Interviewer: The target is a bacterial secretion system C-terminal sorting domain-containing protein.

Target sequence: MPDQFSLHPVWPNPFNASATVTVDLPEASDLSVTVFGLDGREVAVLTQGYRPAGSHNLHFNGEGLATGVYFVQATTGDNQTIVRKVTLLK

Starting binder: DKIEEFIDDLIDEVDDDLKEAIKKARKKMGVSSRSAQIQKRLFKAYMKDQFEEQAEKYGQDPEDEEFKKAAKKVLRREAKEFKRDIKRLMRQ

Predicted structure:
Amino acid sequence: MPDQFSLHPVWPNPFNASATVTVDLPEASDLSVTVFGLDGREVAVLTQGYRPAGSHNLHFNGEGLATGVYFVQATTGDNQTIVRKVTLLK
Amino acid sequence: DKIEEFIDDLIDEVDDDLKEAIKKARKKMGVSSRSAQIQKRLFKAYMKDQFEEQAEKYGQDPEDEEFKKAAKKVLRREAKEFKRDIKRLMRQ
């Protein structure tokens, strides 16, 4: 069991088609993981809802997205937030 | 706490450069006011996460003045890179 809320570096980085986003939850919580373009536009929601404690592997599909830099934001039910940067190279 | 205040102060120091880059991006791409606010918030959160990651990785005391000075240089470099990435996006 994880002992703290964490968002792992997105892997692979850079990625070509899809990437894995891993969130550690020390206790059950609502979890929102959203991907934004560098311009601040939301491009994907990887999860939204209640999740048990543990490590959660999420899939980020870049197939409709342009080559560029993206931000992955994870937010818990008590508003803890972590942001990771990832590069899509097609 | 003191780390969060240090991060906020650092963001304020580079905010003018970032503000100009965001303003230019909004003008050229037609980005909404909400998207611009999200962009600024994402950068702020990213910078805070980078500072905390650096402190943990190297075992440095976040309250140490010499560590703060070194971290400040790294975070300024990160901010300049972020501005460069926005400019590159604007040229596509």

All structures and outcomes here are computed predictions, unverified by measurement.

The first variant puts tryptophan in place of the binder's Gln39 and glutamate in place of Leu42. Gln39 hydrogen-bonds to the target's Leu38 backbone and touches Asp39; Leu42 rests against target Phe36, Phe71, Gln73 and Val83. Is the predicted binding stronger or weaker?

Designer: Far weaker, with no reliable bound arrangement. Burying a charge in that largely hydrophobic patch is probably costly, though either substitution could contribute.

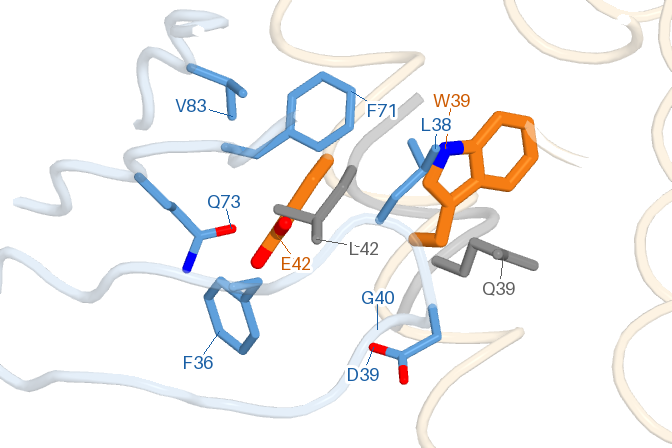
Glutamate at binder position 42 and tryptophan at 39, overlaid on the earlier pose near target Phe36, Leu38 and Phe71, with old side chains gray, new ones orange and target residues blue. These views use one predicted model apiece and draw its polar contacts as dashes; some don't hold up in repeat predictions, and the text doesn't count them.

Interviewer: Binder Phe82, in helix 3, contacts target Leu38 and Phe71. What's leucine in its place likely to do to binding?

Designer: Likely nothing, so the start remains the running best. Leucine only grazes those residues, but binder Phe43 now meets both, perhaps compensating.

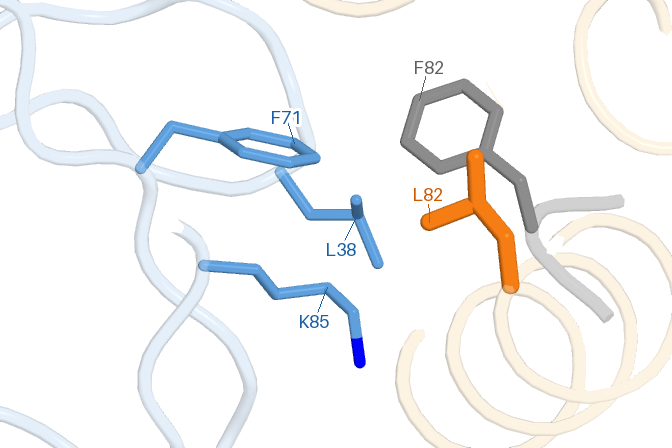
Leucine in place of Phe82, near target Leu38 and Phe71.

Interviewer: Binder Tyr46 touches target Phe71 and Lys85, and binder Leu89 touches target Leu38 and Asp39. If I introduce aspartate at 46 and glutamate at 89, does predicted binding go down?

Designer: Yes, sharply, and the binder's placement becomes uncertain. Both substitutions bring charge to nonpolar contacts, so either could be responsible.

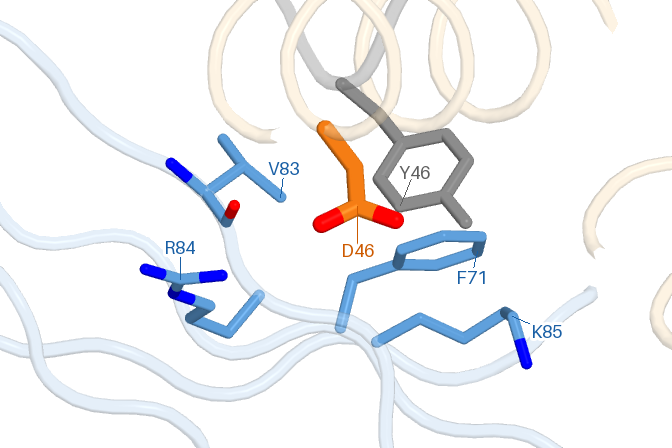
Aspartate in place of Tyr46, near target Phe71 and Lys85.

Interviewer: Take glutamine alone in place of binder Leu42, over the target's Phe36 and Phe71. Would you expect a stronger binder than the running best, or a weaker one?

Designer: A weaker one, without a dependable pose. Even an uncharged polar group seems unsuited to that patch.

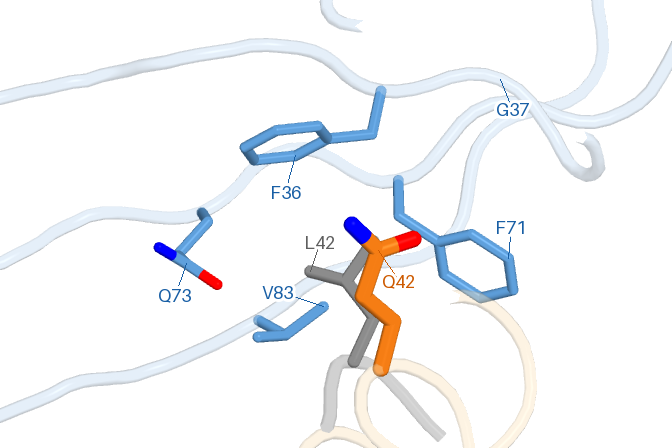
Glutamine in place of Leu42, near target Phe36, Phe71 and Val83.

Interviewer: What's arginine in place of binder Tyr46, against target Phe71 and Lys85, likely to do to binding?

Designer: Likely diminish it greatly. No clear docking emerges. Arginine gives up the aromatic ring and may repel the target's lysine.

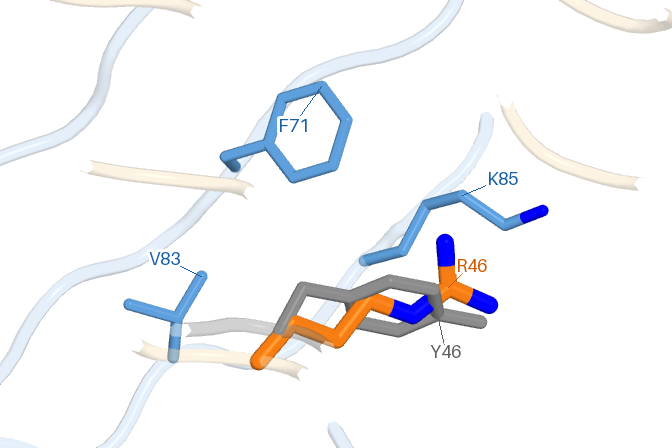
Arginine in place of Tyr46, near target Phe71 and Lys85.

Interviewer: Binder Ile38, in helix 2, lies against target Phe36 and Gly40. If I introduce tryptophan, does modelled binding go down?

Designer: Yes, it drops steeply, leaving the pose unresolved. The double ring is probably too bulky so near the target's backbone.

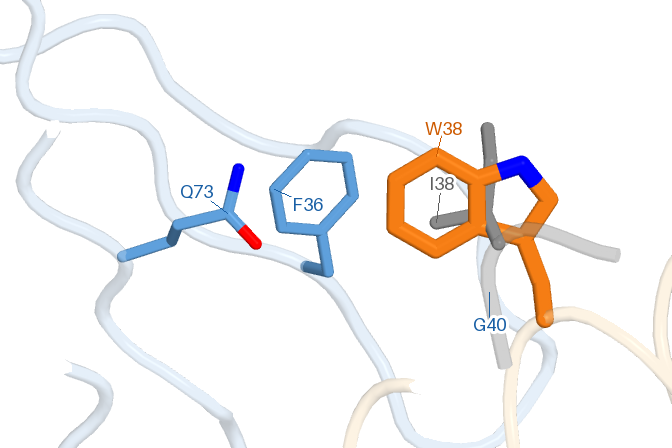
Tryptophan in place of Ile38, near target Phe36 and Gly40.

Interviewer: Now proline replaces binder Phe82, which contacts target Leu38 and Phe71, and histidine replaces the terminal Gln92, which brushes target Thr67. Is the prediction stronger or weaker binding?

Designer: Much weaker, with no trustworthy placement. I suspect proline disrupts helix 3, but this pair doesn't isolate its effect.

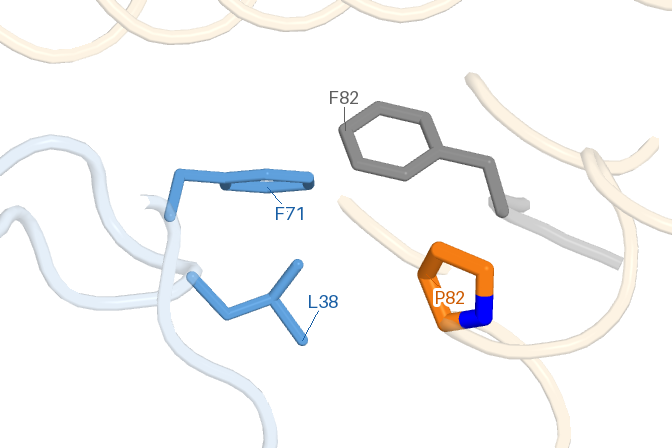
Proline in place of Phe82, near target Leu38 and Phe71.

Interviewer: Binder Ile38 and Leu42 both touch target Phe36. What are valine at 38 and glycine at 42 likely to do to binding?

Designer: Likely diminish it severely, and the docking is uncertain. Both remove nonpolar surface, and glycine may also loosen helix 2. Valine's own effect remains unknown.

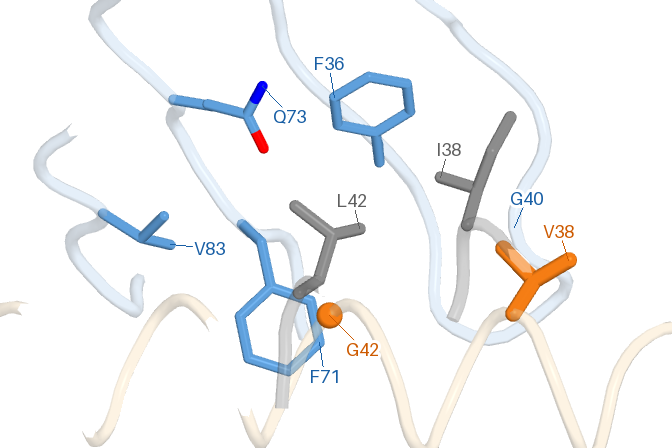
Valine and glycine in place of Ile38 and Leu42, near target Phe36 and Phe71.

Interviewer: Binder Tyr46 and Phe82 both lean on target Phe71. If I introduce serine at 46 and tryptophan at 82, does computed binding go down?

Designer: Yes, a long way, with no settled pose. Serine might leave a gap, tryptophan might crowd its neighbours, or both.

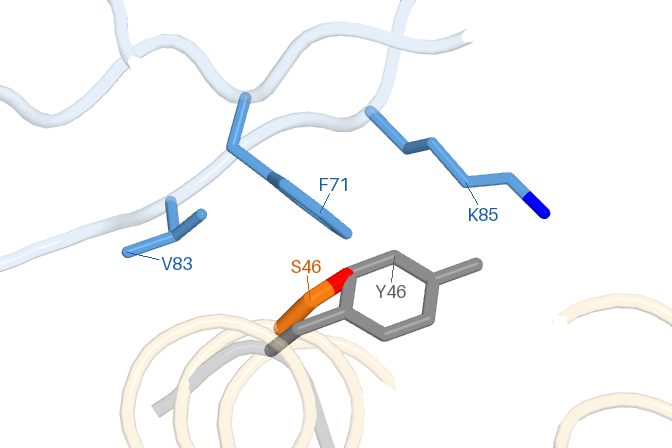
Serine in place of Tyr46, near target Phe71, Val83 and Lys85.

Interviewer: With phenylalanine in place of binder Ile38, beside target Phe36 and Gly40, do you expect a stronger binder or a weaker one?

Designer: A weaker one, which can't be placed reliably. As with tryptophan, the site seems to lack room for a ring.

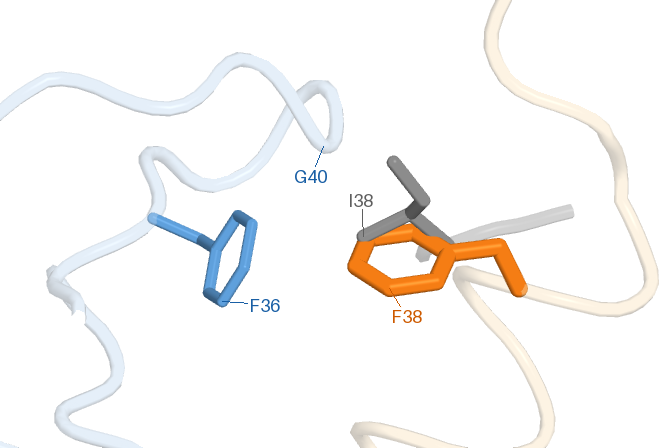
Phenylalanine in place of Ile38, near target Phe36 and Gly40.

Interviewer: Binder Lys68, in helix 3, has no lasting contact with the target. What's valine in its place likely to do to binding?

Designer: Likely enhance it, and this becomes the running best. Valine makes no lasting contact either, and binder Gln39 stops touching target Asp39. The contacts don't explain the gain.

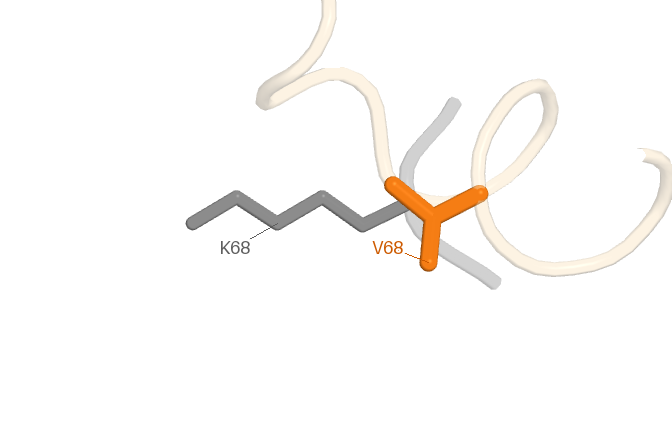
Valine in place of Lys68, with no target residue close enough to show.

Interviewer: Keeping Val68, if I introduce phenylalanine in place of binder Leu42, now against target Phe36, Phe71 and Gln73, does predicted binding go down?

Designer: Yes, heavily, and no convincing pose remains. Hydrophobicity alone seems insufficient; leucine's size and branching probably matter.

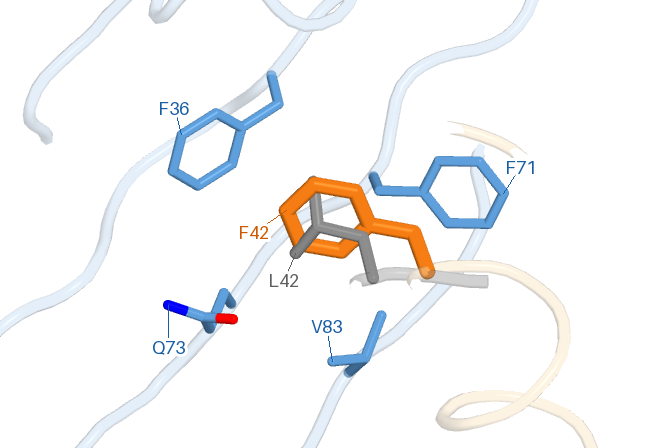
Phenylalanine in place of Leu42, near target Phe36, Phe71 and Gln73.

Interviewer: And tyrosine in place of that leucine, in the same patch: stronger or weaker in the prediction?

Designer: Far weaker, again without clear docking. Tyrosine probably shares phenylalanine's poor fit and adds a hydroxyl to bury.

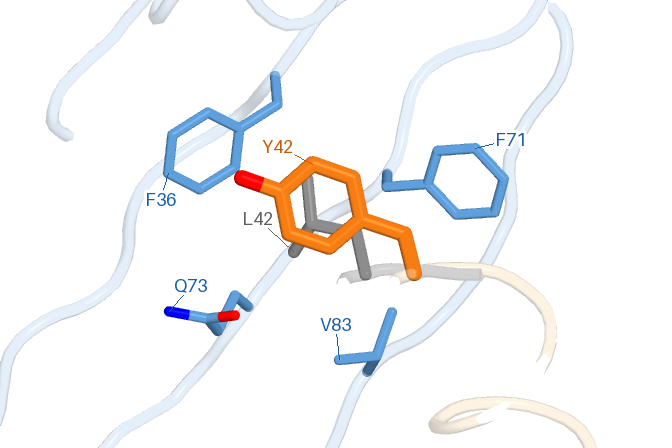
Tyrosine in place of Leu42, near target Phe36, Phe71 and Gln73.

Interviewer: Binder Asp85, in helix 3, touches target Leu38. What's glutamate in its place likely to do to binding?

Designer: Likely diminish it. Glutamate keeps that contact, and binder Gln39, Leu42 and Tyr46 gain packing against target Leu38, Val83 and Arg84, respectively. However, binder Met29 loses a backbone hydrogen bond to target Arg41. The longer side chain may shift the binder unfavorably.

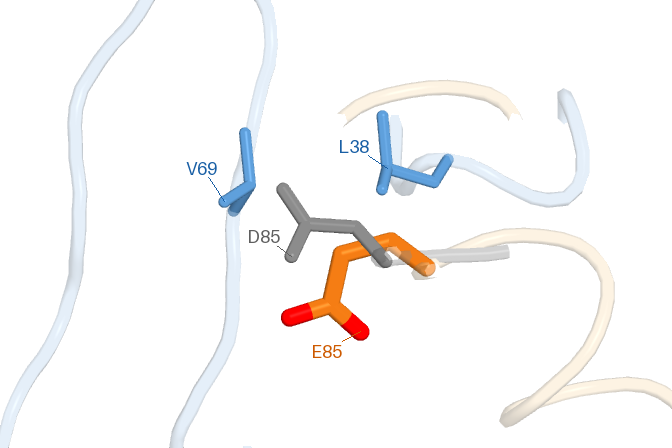
Glutamate in place of Asp85, near target Leu38 and Val69.

Interviewer: Next come valine in place of binder Gln39, which hydrogen-bonds to the target's Leu38 backbone, and lysine in place of binder Glu52, which has no consistent target contact. Is predicted binding stronger or weaker?

Designer: Stronger, so both join Val68 in the running best. Val39 lightly brushes target Gly37 through Gly40, while Lys52 finds no steady partner on the target. Binder Ile22 now meets target Asp39, and binder Phe43 meets target Phe71. Binder Gly30 loses its backbone hydrogen bond to target Arg41, and binder Ile86 leaves target Leu38. Repacking may help, but neither substitution can be credited alone.

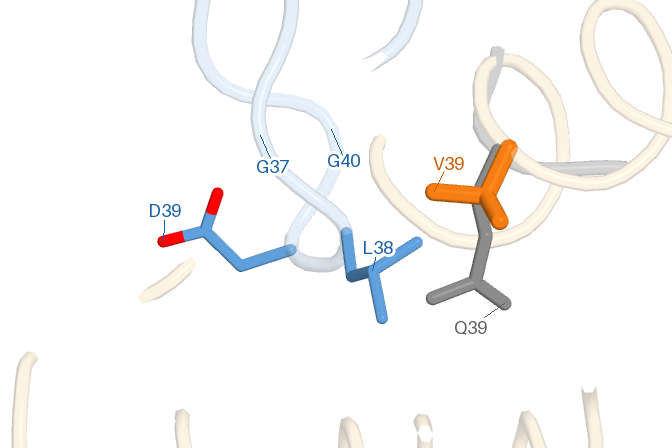
Valine in place of Gln39, near target Gly37, Leu38, Asp39 and Gly40.

Interviewer: In this running best, Leu42 contacts target Phe36, Phe71, Gln73 and Val83. If I introduce tyrosine there now, does modelled binding go down?

Designer: Yes, drastically, and the pose is lost. The nearby changes apparently make no room for a ring.

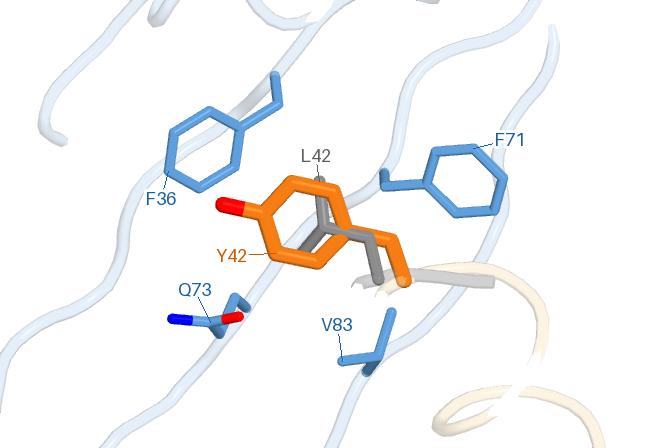
Tyrosine in place of Leu42, near target Phe36, Phe71 and Val83.

Interviewer: Binder Asp49, in helix 2, touches target Ile82 and hydrogen-bonds to the target's Val83 backbone. What's alanine in its place likely to do to binding?

Designer: Likely enhance it, so alanine stays. It only skims those residues, binder Tyr46 leaves target Phe71, and binder Arg26 approaches the like-charged target Arg41. Those contacts don't explain the gain. Perhaps alanine steadies the helix or avoids the cost of stripping water from a charge.

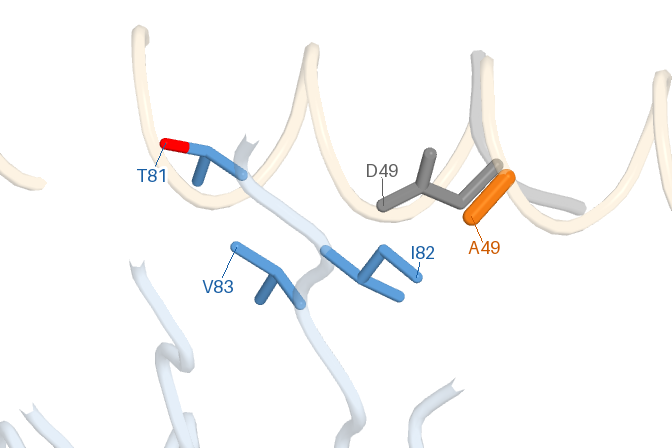
Alanine in place of Asp49, near target Ile82 and Val83.

Interviewer: Which design comes out best overall?

Designer: The one with Val39, Ala49, Lys52 and Val68. It is predicted to bind far better than the start, with a confidently modelled interface.

Its sequence: DKIEEFIDDLIDEVDDDLKEAIKKARKKMGVSSRSAQIVKRLFKAYMKAQFKEQAEKYGQDPEDEEFVKAAKKVLRREAKEFKRDIKRLMRQ

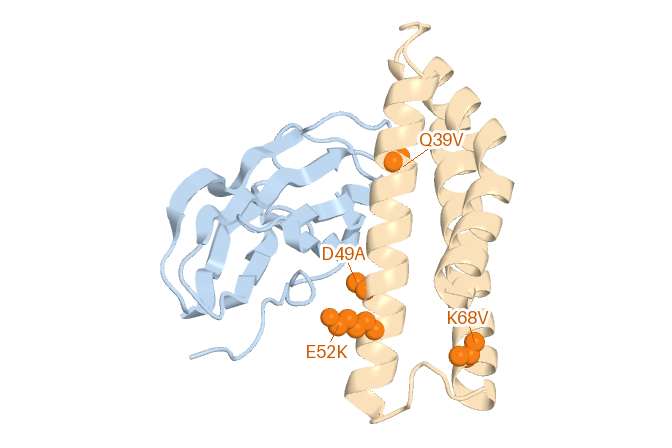
The final complex, with the target pale blue, the binder pale orange and the substituted side chains as orange spheres.

Interviewer: What does this target want from a binder?

Designer: The predictions favor closely fitting nonpolar side chains on helix 2, covering the target's Phe36, Phe71 and Val83. That means leucine at binder position 42, isoleucine at 38 and tyrosine at 46, supported by Phe43 and Ala45. On helix 3, Phe82 and Leu89 cover target Leu38, and leucine also serves at 82. In the final model, binder Glu53 and Glu81 form salt bridges with target Arg84 and Lys85, though no variant tests them.

The predictions also favor alanine at binder position 49, valine at 68, and Val39 together with Lys52, so the original hydrogen bonds from 39 and 49 appear dispensable. They argue against aromatic rings at 38 or 42, polar groups at 42, arginine at 46 and lengthening Asp85 to glutamate.